The target is a DUF309 domain-containing protein from unclassified Synechococcales.

Target sequence: MTDETPALPPVPIPADALPPEFWQGVEQFNQGEFYACHDSFEALWTEAHEPDRTFYQGLLQLAVGLYHLGNHNWQGAATLLGEAIGRLRPYDDNYGGIALAPLRAQAKVIWLLLHETGRDQVADLAQRLGLGVALQQTDPLVNPGQRVALPRIIPRPDPSVVLGSGLLGWI

Starting binder sequence: EEEEEEEEEEEEFFQKLQDLLEDLPWFLEVFGADADEMDPEERERYAQTLARMLELLIKLIENFFAQ

Here is the predicted structure of the unmutated complex.
């Protein structure tokens, strides 16, 4: 019996154990303030130990990737989003008290769209996301089939709600 | 060598397919259990994400098997 073997996936962090700076970064992320969000998550990353260090790094890279996309920097967006996806993959769907699964999915969609549409379409993709410095005045509701949801970090501190309310009923 | 290149293409296809599929159960569970209690804007964002995931899955499959 090798009882010293740690769980390969990171252990979920209870939401009440997270520092206030984490929730500041979440708020900044959800307001599209990706540069400020990067600074908040970088500060956490600098002081963190594993498993939290890589988690914060993944969130930081996600914010930087979206920042680059908003500046029409295709290469920066593609690189940072791809790295963020990889870093966030091993974490539980509710790690850090957030809905991590949809966050990763949203990042994957954008990353795949960057490659599908190519460098010449980066400004169009940013517009479909409602992302960019100048204008989010394009009428995104005129053509819902073209909209791409910006990622949002949504608190989800109780994974038992997911298990108790739906999954077993579908199987 | 030709077989090795095809094997790499199959691995890339499988990885992209797995990446998109691994998050689908979360969306199905949320829409089945919490949709009426979810913030309408949050629900719309998840619906858009799911729609884009499904579109990308279809394109990925069509492109791979059209070869």
């Amino acid at each position: 019996m090798t009882d010293e073997t740690p769980a390969l996936p990171p252990v979920p962090i209870p939401a009440d154990a997270l520092p206030p700076e984490f929730w500041q970064g979440v708020e900044q992320f959800n307001q599209g303030e990706f540069y400020a969000c990067h600074d908040s998550f970088e500060a956490l990353w600098t002081e963190a130990h594993e498993p939290d260090r890589t988690f914060y790094q993944g969130l930081l890279q996600l914010a930087v990737g979206l920042y680059h996309l908003g500046n029409h920097n295709w290469q920066g967006a593609a690189t940072l989003l791809g790295e963020a996806i990889g870093r966030l993959r091993p974490y539980d769907d509710n790690y850090g008290g957030i809905a991590l699964a949809p966050l990763r999915a949203q990042a994957k969609v954008i990353w795949l769209l960057l490659h599908e549409t190519g460098r010449d379409q980066v400004a169009d993709l940013a517009q479909r996301l409602g992302l960019g410095v100048a204008l989010q005045q394009t009428d995104p509701l005129v053509n819902p089939g073209q909209r791409v949801a910006l990622p949002r970090i949504i608190p989800r501190p109780d994974p038992s709600v997911v298990l108790g309310s739906g999954l077993l009923g579908w199987i | 060598e030709e077989e090795e290149e095809e094997e790499e293409e199959e691995e890339e296809f499988f990885q992209k397919l797995q990446d998109l599929l691994e998050d689908l159960p979360w969306f199905l569970e949320v829409f089945g259990a919490d949709a009426d209690e979810m913030d309408p804007e949050e629900r719309e964002r998840y619906a858009q994400t799911l729609a884009r995931m499904l579109e990308l899955l279809i394109k990925l499959i069509e492109n791979f098997f059209a070869q």

All structures and outcomes here are computed predictions, untested by experiment.

## Mutant 1: E44F and R45A

Set against the starting design, the E44F and R45A mutant is predicted to be a much weaker binder. Both positions are in binder helix 2, where E44 grazes target R147 and R45 lies against target A149 and R152. The mutant has no reliable placement on the target. Losing the long arginine side chain may matter, but the mutations cannot be separated. The starting design stays.

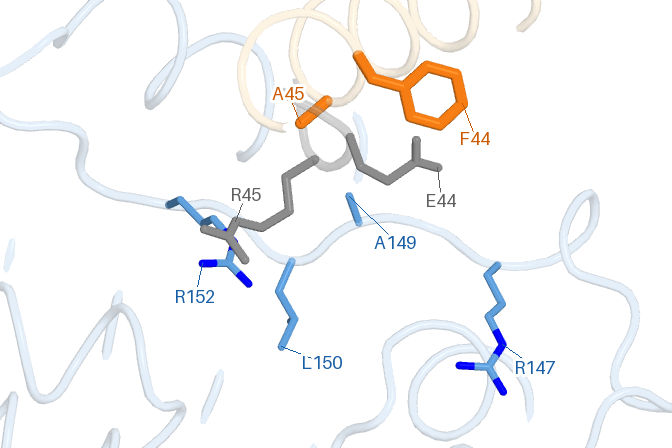
E44F and R45A near target R147, A149, L150 and R152, with old side chains in gray, new ones in orange and target residues in blue. In every panel, a dashed line is a polar contact in that particular model; some don't hold up in repeat predictions, and the text doesn't count them.

## Mutant 2: Y46W

The short version for Y46W: likely much worse binding. Tyrosine and tryptophan at this helix 2 position both rest on target P102. Binder R45 gains a hydrogen bond to the backbone of target L150, while binder E42 loses touch with target I154. The larger ring may fit less well, though these small changes do not explain so large a drop. Y46 stays.

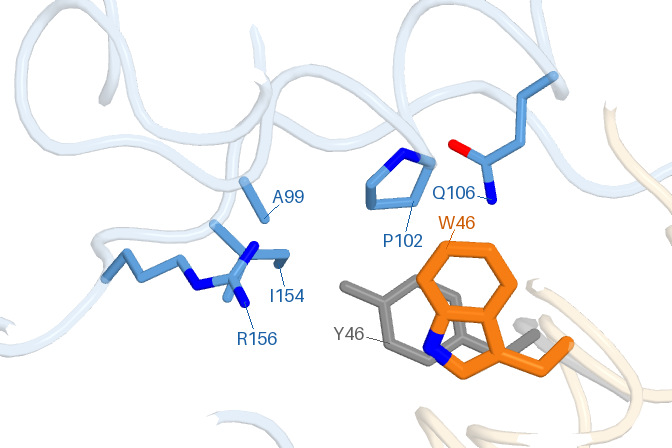
Y46W with target A99, P102, Q106, I154 and R156.

## Mutant 3: K59L

There is reason to expect that K59L makes binding much weaker. In binder helix 2, K59 lies along target E116 and forms a salt bridge with it. Leucine cannot pair with that acid, a plausible reason why the mutant finds no dependable binding position. The lysine is kept.

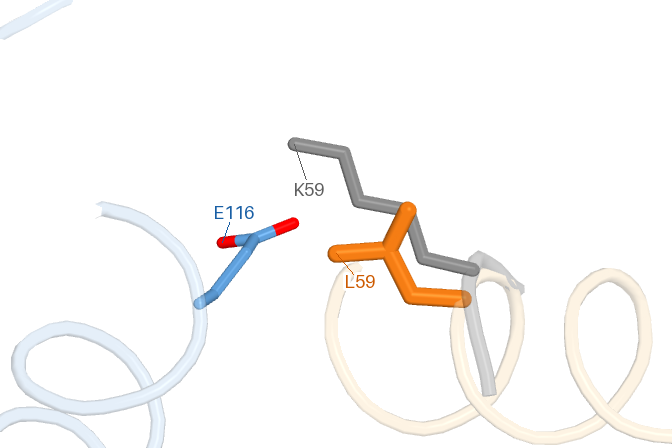
K59L beside target E116, with the mutant laid onto the earlier design's pose.

## Mutant 4: K16I

Compared with the starting design, the K16I mutant is a stronger binder in the predictions. K16, in binder helix 1, touches only target L112, whereas isoleucine also reaches K108 and W111. Binder E12 and F13 now meet target W111 too, and F13 reaches H115, although binder M53 leaves target V109.

A compact hydrophobic side chain probably suits this largely nonpolar patch better than a charged one, letting the neighboring helical turn settle against it. K16I is carried forward in the best design so far.

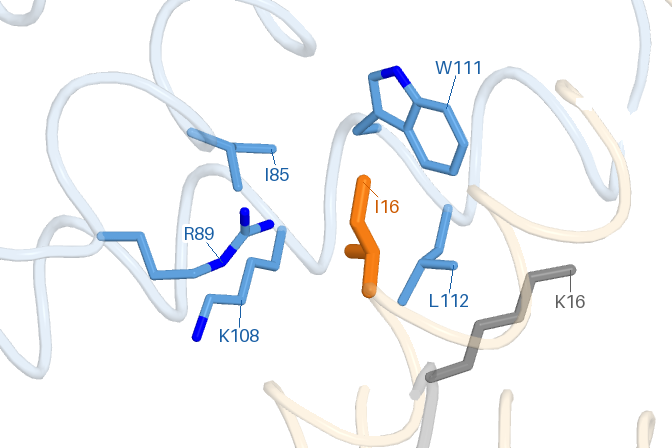
K16I with target I85, R89, K108, W111 and L112.

## Mutant 5: L20V

For L20V, the short version is likely no change in binding. L20, in binder helix 1, sits against target A105, K108 and V109. Valine touches K108 and L112 instead, and binder M53 regains target V109. That compensation may be why a smaller hydrophobic residue is tolerated. With no clear gain, L20 stays.

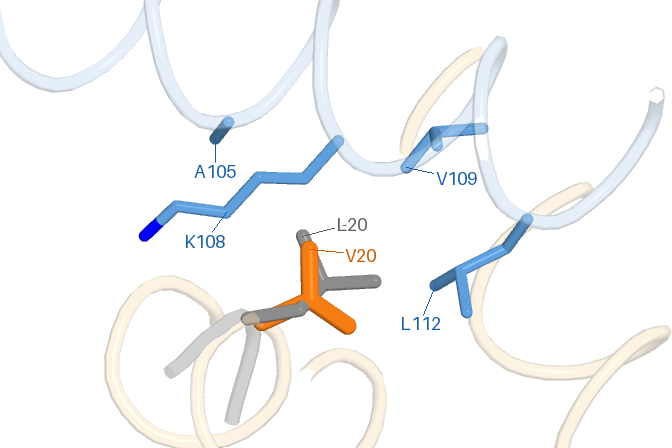
L20V among target A105, K108, V109 and L112.

## Mutant 6: I16L and R45Q

Together, I16L and R45Q are expected to make binding far weaker. In helix 1, L16 keeps target K108 and W111 but trades L112 for I85. In helix 2, Q45 keeps target R152 and loses A149.

The binder shifts, and its R52 loses target V148 along with hydrogen bonds to the backbone of G145 and R147. New salt bridges, from binder E41 to target R152 and binder E42 to target R156, apparently do not compensate. Either mutation could be responsible, and neither is kept.

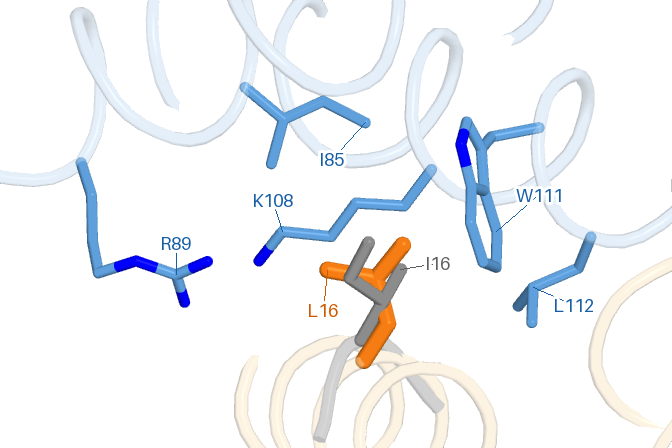
I16L with target I85, R89, K108, W111 and L112.

## Mutant 7: R52Q

The R52Q mutant, set against the best design so far, is predicted to be a weaker binder. From binder helix 2, R52 contacts target V109 and V148 and donates hydrogen bonds to the backbone of G145 and R147. Glutamine retains only R147 and V148. Binder R45 also leaves target A149 and binder K59 stops lying along target E116, while binder E42 gains a salt bridge to target R152.

Arginine's reach and hydrogen bonding seem to outweigh any repulsion from nearby target R128, so R52 stays.

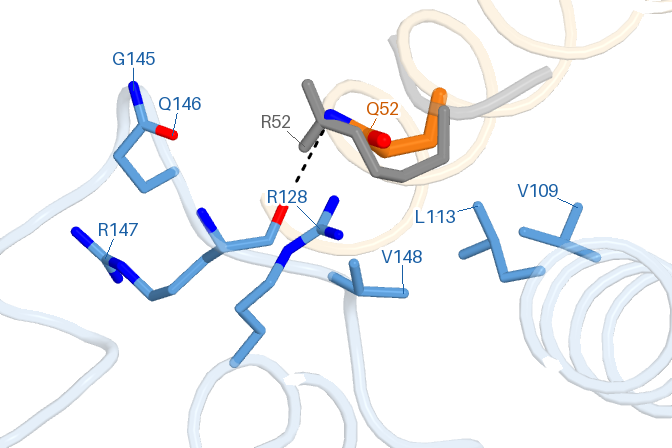
R52Q with target V109, L113, R128 and G145 through V148.

## Mutant 8: L20D and D34P

The short version for L20D with D34P: likely far worse binding. The mutant cannot be placed on the target with any certainty. Aspartate puts a charge where binder L20 covers target A105, K108 and V109, a mostly nonpolar surface. D34 has no lasting target contact, but proline could distort its binder loop. Either explanation is possible, and both mutations are dropped.

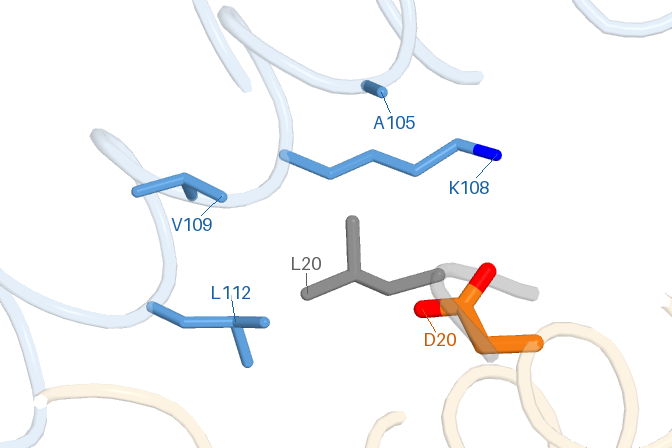
L20D near target A105, K108, V109 and L112, with the mutant laid onto the earlier design's pose.

## Mutant 9: F13L

There is reason to expect that F13L weakens binding. The F13 ring in binder helix 1 spans target W111, L112 and H115, while leucine reaches only L112. A broad aromatic face probably covers this patch better than a smaller aliphatic group can. F13 is retained.

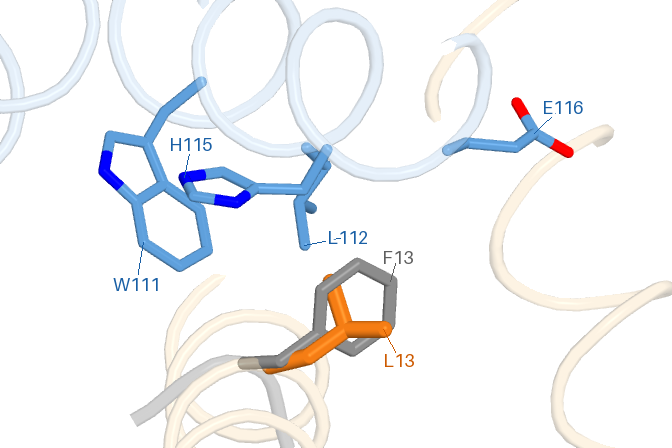
F13L with target W111, L112, H115 and E116.

## Mutant 10: I16F

Next to the best design so far, the I16F mutant is modelled as a much weaker binder. Isoleucine fits against target K108, W111 and L112, but with phenylalanine no trustworthy complex emerges. Hydrophobicity alone appears insufficient at this helix 1 position, where the rigid ring may be too bulky. I16 stays.

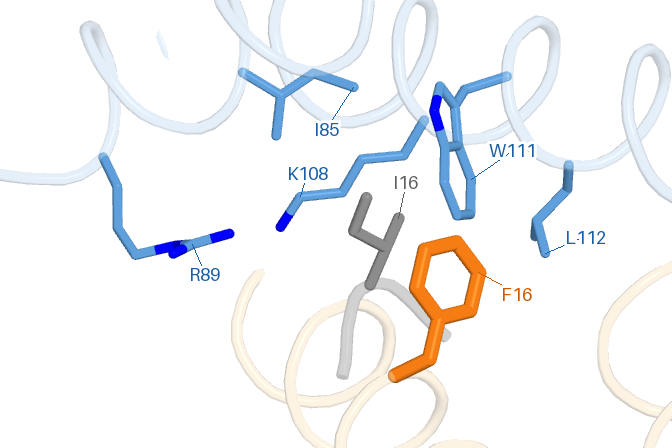
I16F with target I85, R89, K108, W111 and L112.

## Mutant 11: Q48K

In short, Q48K likely means much worse binding. Q48, in binder helix 2, touches target A149, whereas lysine makes no persistent contact. Binder R45 also loses target A149, and binder R52 loses its hydrogen bond to the backbone of target G145. Added positive charge may be unwelcome between these binder arginines, facing a target loop that carries R147 and R152. The glutamine is kept.

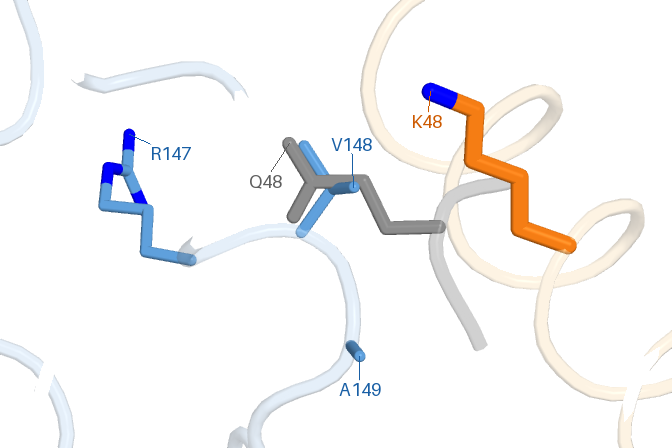
Q48K beside target R147, V148 and A149.

## Mutant 12: M38E and E55S

M38E with E55S can be expected to make binding much weaker. Position 38, in a binder loop, has no regular target contact as either residue. E55, in helix 2, just brushes target R128, and serine loses that contact. The binder also shifts on the target. Removing an acid near R128 or disturbing the loop could contribute, but the contacts leave the size of the drop unexplained. Neither mutation is kept.

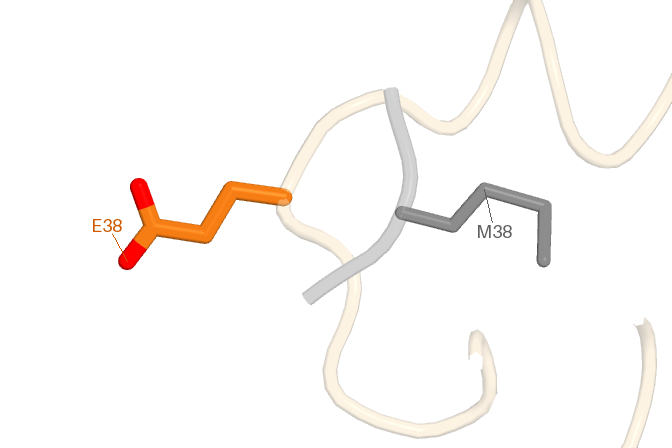
M38E with the old binder laid onto the new pose and no target residue close enough to draw.

## Mutant 13: F13V and L56K

Relative to the best design so far, the F13V and L56K mutant is predicted to be a far weaker binder. It has no credible docked position. Valine removes the helix 1 ring that covers target W111, L112 and H115. Lysine brings charge to helix 2 where L56 meets target V109, L112, L113 and E116. Both plausibly damage hydrophobic packing, in unknown shares, and both are discarded.

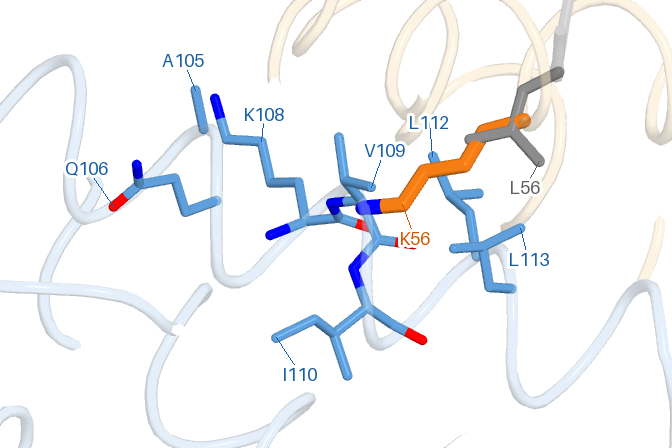
L56K near target V109, L112, L113 and neighboring residues, with the mutant laid onto the earlier design's pose.

## Mutant 14: Y46G and L56Y

The short version for Y46G with L56Y: likely much worse binding. Glycine gives up the contact with target P102 and may destabilize binder helix 2. Further along that helix, Y56 keeps target L112, L113 and E116, loses V109 and adds a hydrogen bond to the L112 backbone. The new bond does not rescue the pair, though tyrosine's own effect is unknown. Y46 and L56 stay.

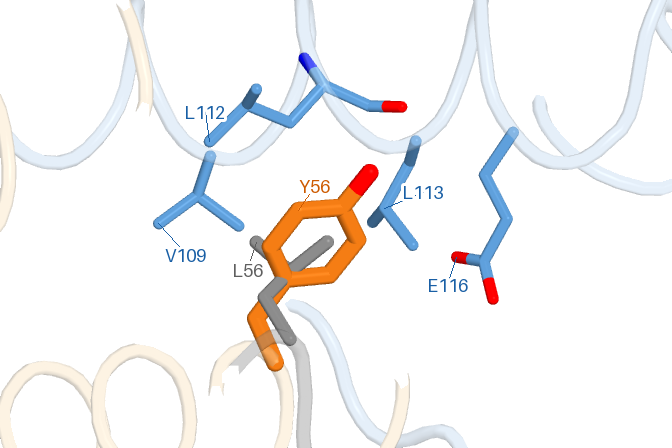
L56Y with target V109, L112, L113 and E116.

## Mutant 15: F13L and L17N

There is reason to expect that F13L with L17N makes binding far weaker. In binder helix 1, L13 this time keeps target W111 and H115 but loses L112. Position 17 touches target L112 as either leucine or asparagine.

The predicted loss exceeds that of F13L alone, suggesting that L17N adds harm. Asparagine is a polar partner for a hydrophobic surface and a poorer helix former than leucine. Neither mutation is retained.

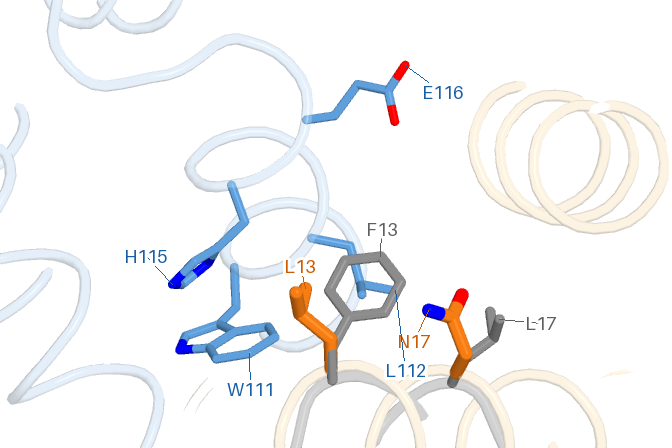
F13L and L17N with target W111, L112, H115 and E116.

## Mutant 16: E42M

The E42M mutant, set against the best design so far, is predicted to be a roughly equivalent binder. Both side chains reach from binder helix 2 to target I154, so this contact seems not to depend on charge. Binder L56 loses target V109 with no evident net cost. E42 stays.

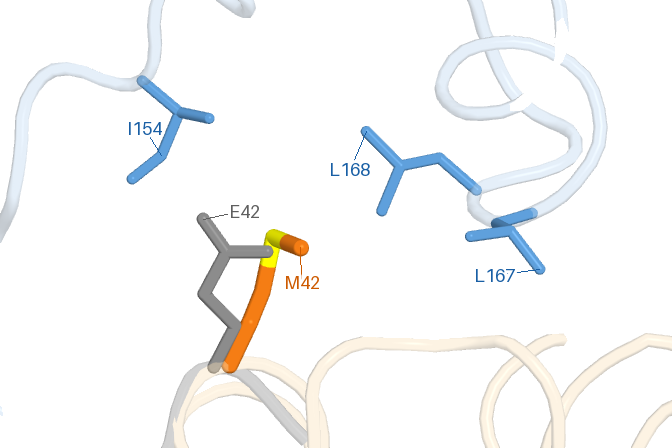
E42M with target I154, L167 and L168.

## Mutant 17: E12L and V30I

The short version for E12L with V30I: likely better binding. Both lie in binder helix 1. Position 12 touches target W111 before and after, and leucine offers the indole ring a more hydrophobic partner than glutamate does. Position 30 has no sustained target contact either way, so any effect is presumably through the binder's own structure. Binder L56 again loses target V109. Neither mutation can be credited alone, and both are carried forward.

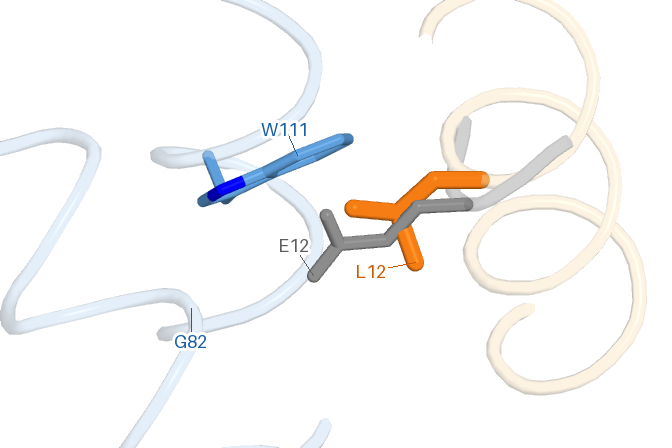
E12L with target G82 and W111.

## The final design

The best design overall carries E12L, K16I and V30I. It is predicted to bind more strongly than the starting design, with a confidently modelled interface.

Final binder sequence: EEEEEEEEEEELFFQILQDLLEDLPWFLEIFGADADEMDPEERERYAQTLARMLELLIKLIENFFAQ

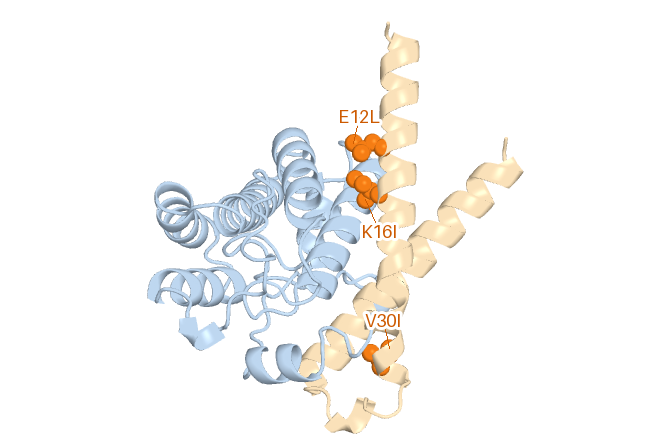
The whole final complex, with the target in pale blue, the binder in pale orange and side chains that differ from the start as orange spheres.

## What this target wants

The predictions favor hydrophobic coverage of the target helix running from A105 to H115, especially around W111 and L112. On the binder, that means an aromatic residue at 13, isoleucine rather than lysine or phenylalanine at 16, and leucine or valine at 20. Leucines at 12, 17 and 56 complete the patch, although the evidence for them comes from paired mutations. At target P102, tyrosine is favored over tryptophan at binder position 46, with binder W26 and F27 alongside.

Around this patch, the predictions favor binder R52 for hydrogen bonding to the target's G145–R147 backbone, neutral Q48 beside it, and K59 facing target E116. The final model also has salt bridges from binder D19, D23, E41 and E55 to target R89, K108, R152 and R128, respectively, and a hydrogen bond from binder T49 to target Q106. None of these is tested in isolation. Binder position 42 accepts glutamate or methionine.

The changes to avoid, by these predictions, are smaller side chains at binder 13 and 52, bulkier rings at 16 and 46, lysine at 48 and loss of the lysine at 59. Paired mutations also counsel caution over replacing R45 or putting polar or charged residues at 17, 20 and 56.